The site on this GYD domain protein posed a mixed chemical problem. Its helices presented small alanines among larger nonpolar side chains, along with a histidine, an asparagine and several charged residues. A binder had to cover an uneven, greasy surface while leaving the polar groups either a partner or access to water.

The target sequence was: MAKYLIVATYTADGMKGVLREGGSARRSTIADIVKNLDGSLEAFYFAFGVNDVYSIVDLPDNVTAAAMAMHISAAGMCRCDVTALLTPEEIDKSARTKMWFRPPGA

The starting design, a helical minibinder of 84 residues, was: SDVNFKALFDIALEVKRPRPKLVFLASLRSLARKSAKENGLEDDPEYKKLYDKMEKSIKKLKKKLAGKNDKEFFAYIKKIEKSS

Folding the sequences together gives this model.
């Protein structure tokens, strides 16, 4: 499982859907999608600014996250960006990773 | 601009877990059917070939997952299949 920040901006059609259904129904729809991708919705917020939604999801791997972003964009409801997130503990592991180099013929 | 359904199909096949893979394939099939209808391409040979590949992959995954007795998941898949 890995965490992903998903930032979305609705198309005209997508925004019409939100206005018709409401914010709570939209959150529930996204939660159902992520649940059925073997994941969970950690956070979901509408925003005022250049982007309309900020969310954090847990998903099994990068391919699943990329596939979700591509399928959402292909459906024409929004454009979205996905950023893989690292926990502080994962950064601790990266900081402890030893690098070595073995020259040719050594 | 055209959605590259073949590329999306290839990406979906790279998804390792069978439940997510089936969600993506079912969603892709619904989107492809809607797009073909909207663009008058329902009889296009390339569309038909790709649609048949999606159908075969979906059938295989449904059979594999049926042994897990996951009624809630299959109800969600049916919801996707009705939304086209």
């Amino acid at each position: 499982m890995a965490k992903y920040l998903i930032v979305a901006t609705y198309t005209a059609d997508g925004m019409k859907g939100v206005l018709r259904e409401g914010g709570s129904a939209r959150r529930s729809t996204i939660a159902d999608i992520v649940k059925n991708l073997d994941g969970s919705l950690e956070a979901f917020y509408f925003a005022f600014g250049v982007n309309d939604v900020y969310s954090i999801v847990d998903l099994p791997d990068n391919v699943t996250a990329a596939a979700m972003a591509m399928h959402i964009s292909a459906a024409g409801m929004c454009r979205c960006d996905v950023t893989a997130l690292l926990t502080p503990e994962e950064i601790d592991k990266s900081a402890r990773t030893k690098m070595w180099f073995r020259p040719p013929g050594a | 601009s055209d959605v590259n359904f073949k590329a999306l199909f290839d990406i979906a096949l790279e998804v390792k877990r069978p439940r997510p893979k089936l969600v993506f394939l079912a969603s892709l099939r619904s989107l492809a059917r809607k797009s073909a209808k909207e663009n008058g391409l329902e009889d296009d040979p390339e569309y038909k070939k790709l649609y048949d590949k999606m159908e075969k992959s979906i059938k295989k995954l449904k059979k594999k997952l049926a042994g897990k007795n996951d009624k809630e998941f299959f109800a969600y898949i049916k919801k996707i299949e009705k939304s086209s």

All structures and outcomes here were computed rather than measured, and real binding may differ. Every change was made in the binder, and each variant was built on and compared with the best design so far.

## Trial 1: V3F/I11L/E14I/L31A

Binder V3, in a loop, lay against target A74. In helix 1, I11 covered target A67 and M70 and E14 grazed target V63, while L31 in helix 2 met target A74 and A75. Once V3F/I11L/E14I/L31A was applied, the binder was predicted to hold the target more loosely. F3 and L11 kept the old partners, I14 settled onto V63, and A31 lost steady contact. The extra nonpolar packing was evidently not enough, but no single change could be blamed.

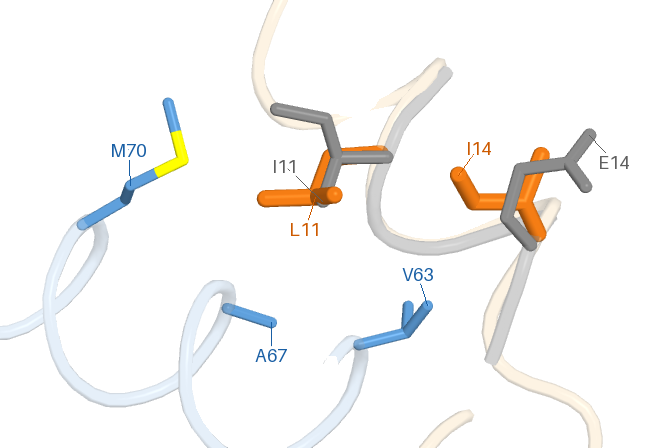
Binder changes I11L and E14I beside target V63, A67 and M70, with old side chains gray, new ones orange and target residues blue. In every panel, a dashed line is a polar contact in that particular model; the discussion ignores those that don't recur across predictions.

## Trial 2: L8Q/R17L/F24W/L31Y

Binder L8 in helix 1 touched target M70, and loop residue R17 lay against target D38 and P60, forming a salt bridge with D38. In helix 2, F24 sat among target L37, T64, A67, M68 and H71, and L31 met A74 and A75. The computed verdict on L8Q/R17L/F24W/L31Y was strongly detrimental. No reliable bound arrangement emerged. Losing a charge pair, making a nonpolar contact polar and enlarging side chains could each have contributed.

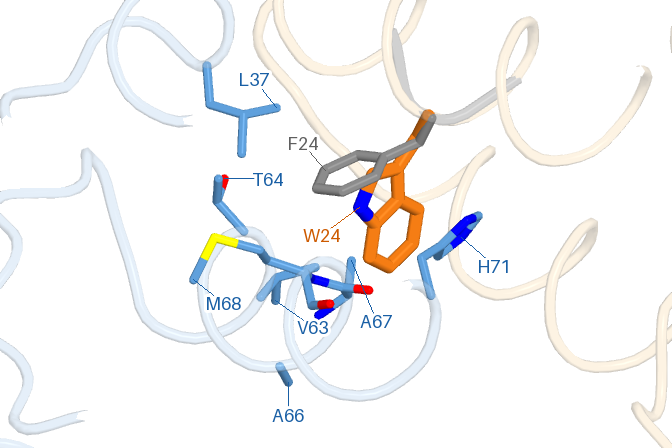
F24W laid onto the earlier design's pose, near target L37, T64, A67, M68 and H71.

## Trial 3: L28R

Binder L28, in helix 2, only brushed target H71. By prediction, L28R rendered the binder far less potent at binding than the best design so far. The variant could not be placed on the target with confidence. A long, charged side chain may have been hard to accommodate beside the histidine, or the leucine may have supported the binder's own fold.

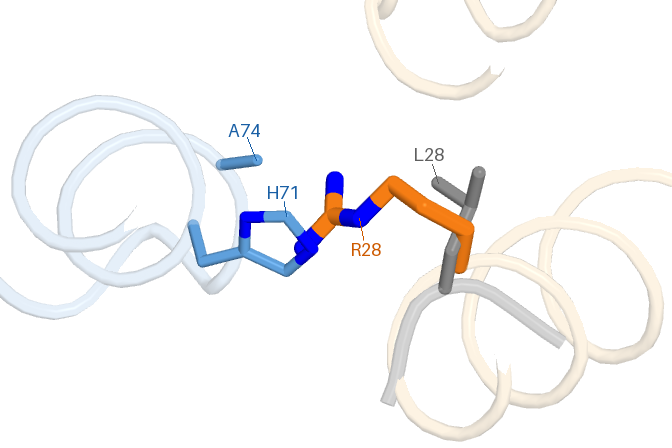
L28R beside target H71 and A74.

## Trial 4: F73Y

F73Y added a hydroxyl to a ring in binder helix 4 that rested on target N36. What followed for modelled binding was impairment. Y73 still rested on N36, so the contacts did not explain the loss. Possibly the hydroxyl gave up water without gaining a hydrogen bond in return.

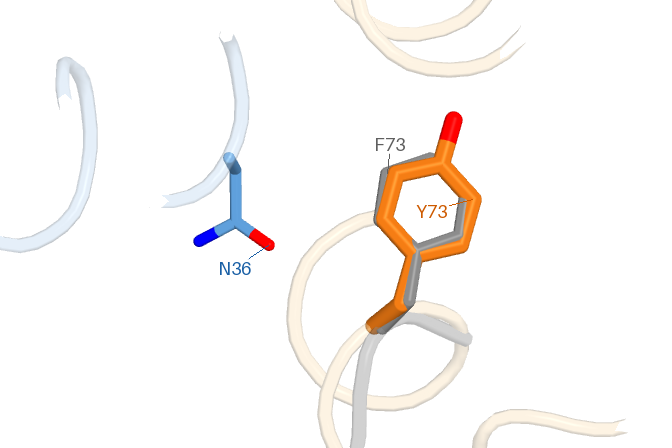
F73Y next to target N36.

## Trial 5: Y76Q

Binder Y76, also in helix 4, lay across target I33 and N36. It seemed that Y76Q left predicted affinity much lower, and the binding geometry became uncertain. Glutamine can form hydrogen bonds but lacks a broad, flat face, which suggested that this stretch of target helix needed the cover of a ring.

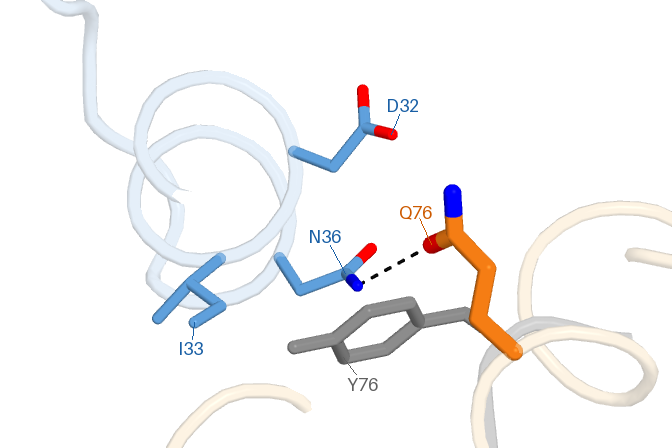
Y76Q with target D32, I33 and N36.

## Trial 6: F24V

F24V shrank the binder side chain that reached target L37, T64, A67, M68 and H71. This change was expected to weaken the complex. V24 retained only A67. Valine was probably too short to span the gap between L37 on one target helix and the remaining partners on the other.

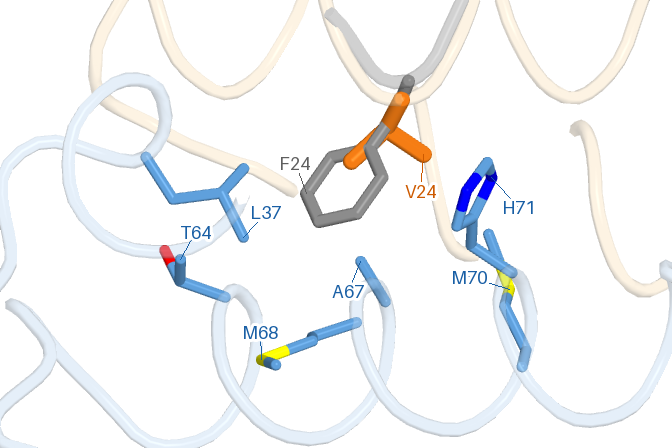
F24V among target L37, T64, A67, M68 and H71.

## Trial 7: P20M

Binder P20, near the start of helix 2, nestled against target L37 and D38. With P20M in place, the binder was predicted to bind far more loosely. There was no dependable picture of the new contacts. Proline is compact and often suits the first turn of a helix, so a long, flexible methionine may have spoiled both the fit and the local backbone shape.

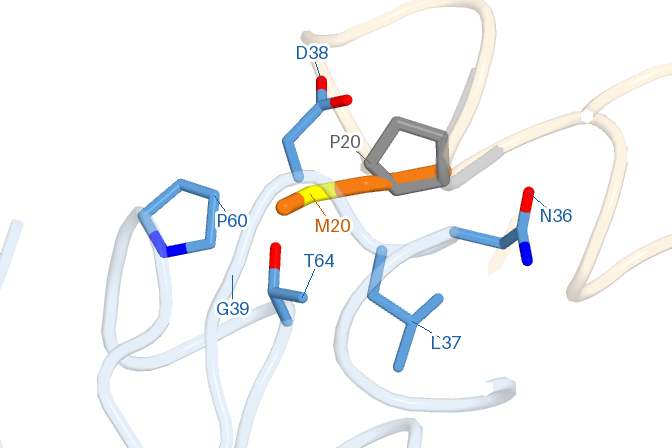
P20M laid onto the earlier design's pose, near target L37, D38 and P60.

## Trial 8: F73D

F73D replaced the binder ring on target N36 with a short acid. The predicted effect was judged detrimental, and the variant's position on the target was left in doubt. Aspartate could in principle accept a hydrogen bond from asparagine, but together with F73Y this result suggested a preference for a wholly nonpolar side chain.

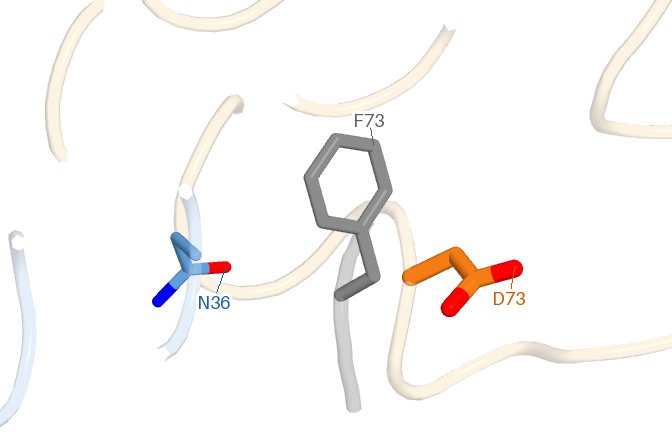
F73D beside target N36.

## Trial 9: R17S/D44S/L50T/F73A

Binder R17 paired with target D38 and touched P60, and binder F73 met target N36. Binder D44, in a loop, and L50, in helix 3, had no lasting target contact. R17S/D44S/L50T/F73A made the binder, as modelled, much less potent at binding. No convincing complex formed. Trimming R17 and F73 was a plausible cause, although the changes away from the interface might also have unsettled the fold.

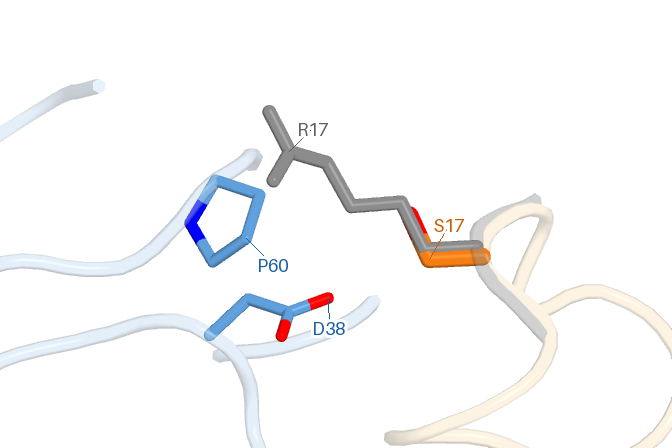
R17S with target D38 and P60.

## Trial 10: L8F/R17Q/P20F/L28V

The binder was next altered by L8F/R17Q/P20F/L28V. On the target, L8 had touched M70, R17 had met D38 and P60, P20 had met L37 and D38, and L28 had skimmed H71. The computed consequence was severe impairment of binding, with no trustworthy placement. Glutamine could not replace the salt bridge, and a ring at position 20 may have crowded the target, but these effects were not separated.

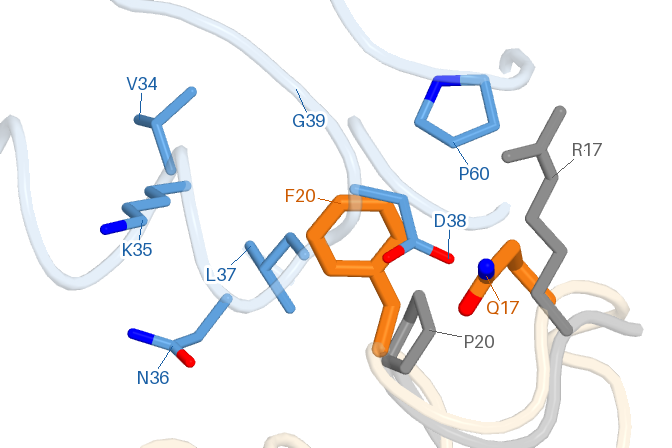
P20F and R17Q laid onto the earlier design's pose, near target N36, L37, D38 and P60.

## Trial 11: E14A

Binder E14, in helix 1, made only glancing contact with target V63. E14A appeared to leave predicted affinity higher, and it was carried forward. A14 still only grazed V63, and binder V3 lost its contact with target A74, so added packing did not explain the gain. Alanine may have steadied the helix or spared the cost of holding a charge near a nonpolar surface.

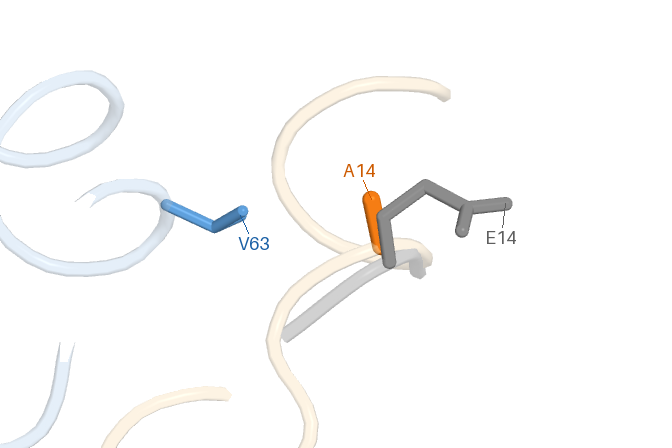
E14A next to target V63.

## Trial 12: S27M

Binder S27, in helix 2, had no regular partner on the target. S27M was expected to strengthen the complex, and it joined E14A in the best design so far. M27 had no regular partner either, leaving the benefit unexplained by contacts. Methionine favors helices more than serine does and might have firmed up the segment carrying F24.

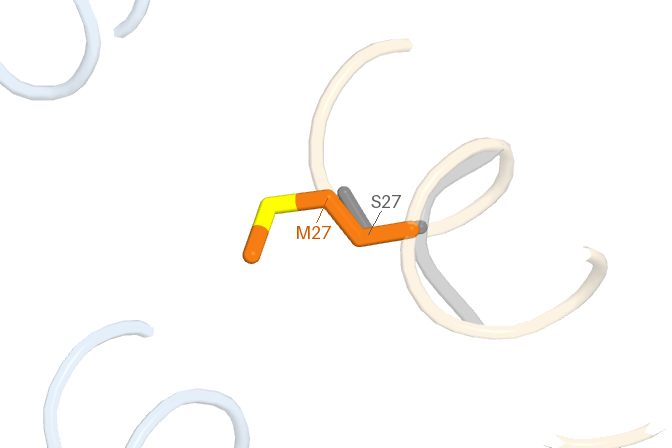
S27M, with no target residue close enough to be drawn.

## Trial 13: A14E/L28I/L31M/Y76D

In the best design so far, binder A14 grazed target V63, L28 now pressed on H71, L31 covered A74 and A75, and Y76 lay against D32 and N36. Once A14E/L28I/L31M/Y76D was introduced, predicted binding became much looser. E14, I28 and M31 kept their predecessors' contacts. D76 touched N36 and formed a hydrogen bond to it, but lost D32. Undoing E14A probably hurt, as might trading a ring for an acid near the target's acidic D32. The new hydrogen bond did not rescue the combination.

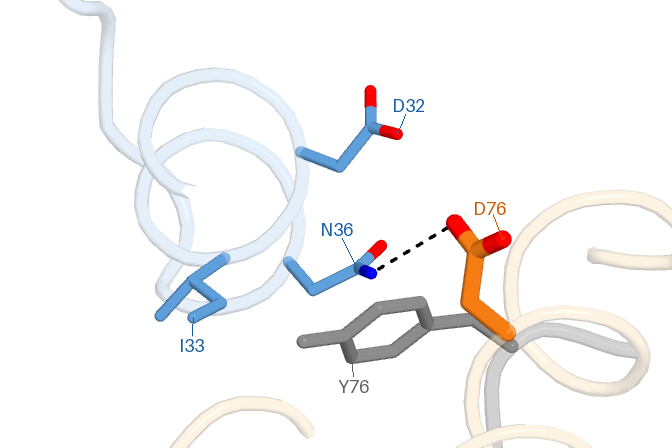
Y76D beside target D32, I33 and N36.

## Trial 14: D2N/I11V/L31H/K34R

Binder I11 sat on target A67 and M70, and binder L31 on target A74 and A75. Neither D2, in the binder's opening loop, nor K34, in its helix 2, engaged the target steadily. The computed verdict on D2N/I11V/L31H/K34R was beneficial, and the whole set was kept. V11 held the same partners, H31 only skimmed the alanines, and binder L8 gained contact with A74. A smaller residue at position 11 may have let helix 1 settle differently, though the credit could not be assigned to any one change.

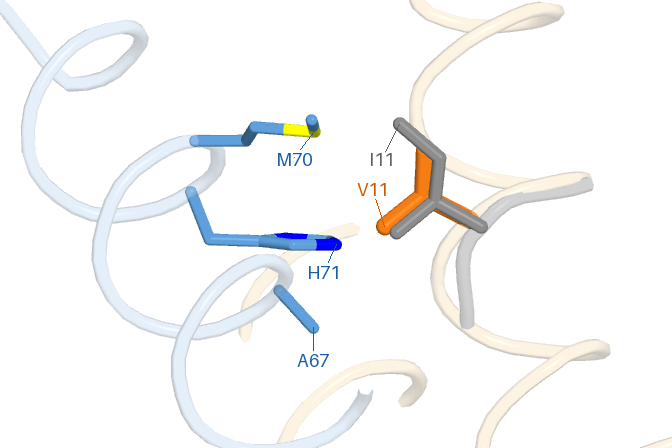
I11V with target A67, M70 and H71.

## Trial 15: Y76F

Binder Y76 now lay along target D32, I33 and N36. Y76F was predicted to leave the binder about as potent at binding as the best design so far, and tyrosine was retained. F76 touched the same residues. Set beside Y76Q, this suggested that the ring did the work and the hydroxyl was dispensable.

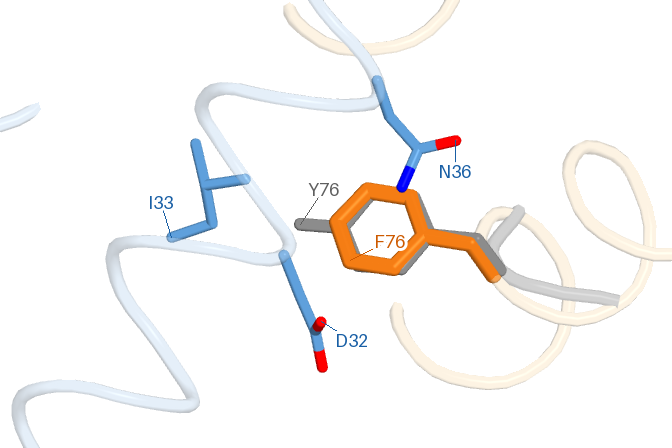
Y76F against target D32, I33 and N36.

## Trial 16: P20A

P20A put a small side chain where the binder's proline had met target L37 and D38. What followed was a predicted impairment of binding. A20 kept L37 but lost D38, and binder Y76 slipped off target I33. Since both alanine and methionine fell short, excess bulk was unlikely to be the whole story, and proline's shape and rigidity probably helped to position the binder.

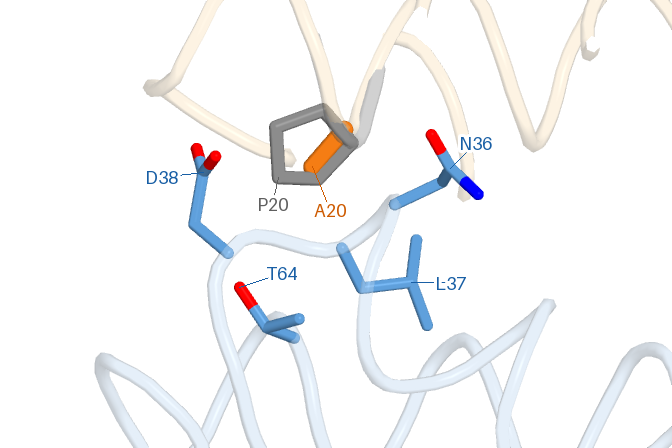
P20A near target N36, L37, D38 and T64.

## Trial 17: F24W

F24W, this time alone, enlarged the binder ring lodged among target L37, T64, A67, M68 and H71. Computed affinity came out far lower. W24 lost T64 while keeping the other partners, and binder M27 gained contact with target I33. The larger ring may have forced the helix into a poorer seat. With valine apparently too small, the space seemed closely matched to phenylalanine.

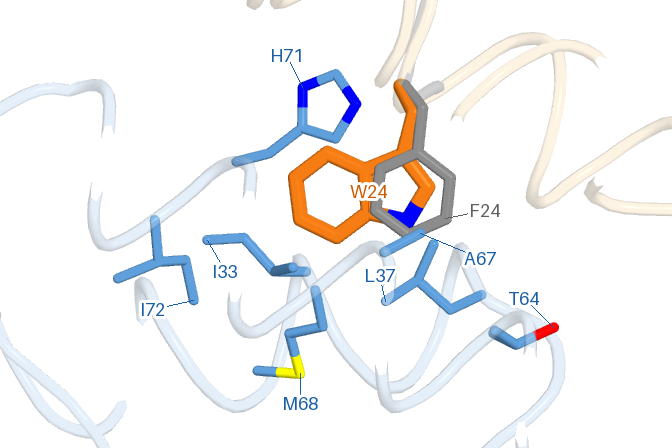
F24W among target I33, L37, T64, A67, M68 and H71.

## Trial 18: R17K/R19K/F24P/E72D

Binder R17 and nearby R19, in helix 2, both formed salt bridges with target D38, while E72 in helix 4 paired with target K35. Binder F24 occupied its place between the target helices. R17K/R19K/F24P/E72D was expected to weaken the complex greatly, and no bound arrangement could be trusted. Proline removed the aromatic ring and probably distorted helix 2. The other changes preserved charge but shortened reach, which may have added to the loss.

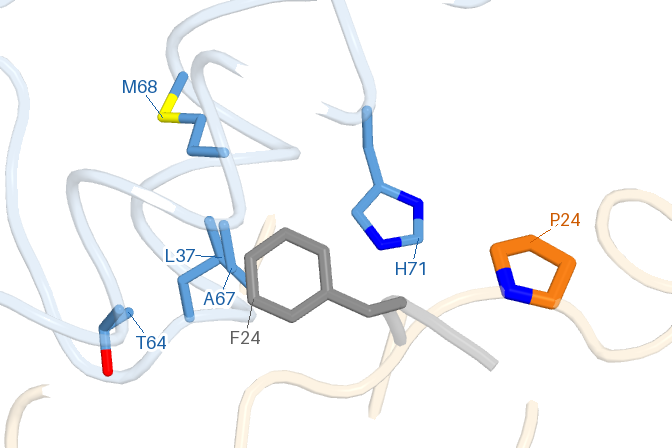
F24P laid onto the earlier design's pose, near target L37, T64, A67, M68 and H71.

## Trial 19: F74L

Binder F74, in helix 4, made no persistent contact with the target. With F74L, the binder was predicted to bind about as before, and the change was not kept. L74 also stayed clear of the target. Elsewhere, binder R19 lost its salt bridge with target D38 and binder Y76 lost target I33, which hinted that those particular contacts were not essential.

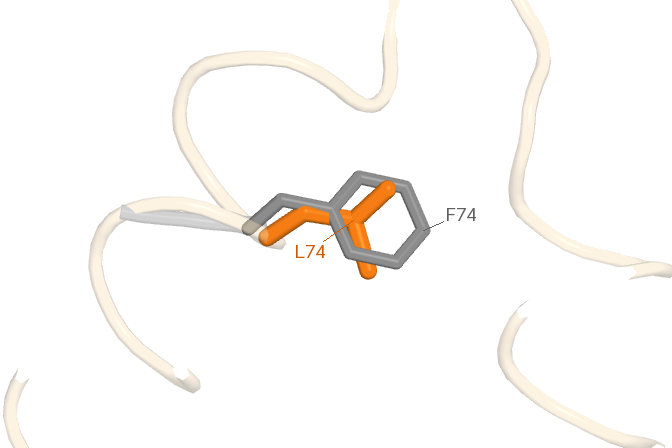
F74L, with no target residue near enough to appear.

## The resulting design and its site

The overall best design came from trial 14 and carried D2N/I11V/E14A/S27M/L31H/K34R. It was predicted to bind far better than the start, through a confidently modelled interface.

Its sequence was: SNVNFKALFDVALAVKRPRPKLVFLAMLRSHARRSAKENGLEDDPEYKKLYDKMEKSIKKLKKKLAGKNDKEFFAYIKKIEKSS

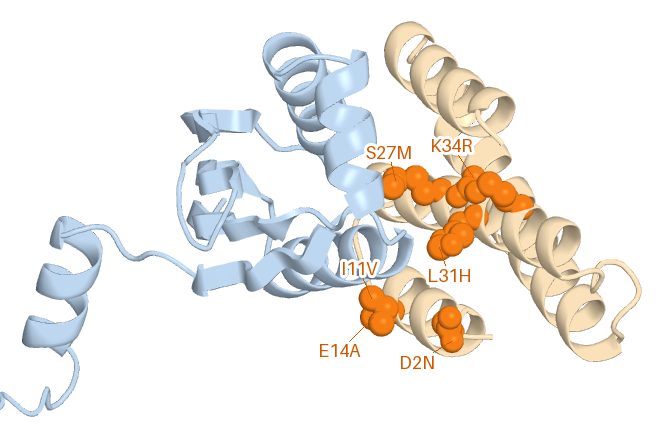
The whole final complex, with the target pale blue, the binder pale orange and side chains that differ from the start as orange spheres.

The predictions favored a closely fitted nonpolar center on binder helix 2: phenylalanine at 24 between the target helices, proline at 20 against target L37 and D38, and leucine at 28 beside target H71. Binder V23, never varied, covered target N36 and L37. From helix 1, V11 covered target A67 and M70, while L8 met M70, H71 and A74 and made a backbone hydrogen bond to H71.

Around target N36, the predictions favored rings, with phenylalanine at binder position 73 and either tyrosine or phenylalanine at 76. Binder R17 and R19 complemented target D38, and binder E72 complemented target K35, although none was tested alone. Alanine at 14 and methionine at 27 helped despite little direct contact.

The predictions argued against resizing F24, replacing P20, putting arginine at 28, adding polarity at 73 or exchanging the ring at 76 for a smaller polar side chain, even where a polar target residue lay within reach.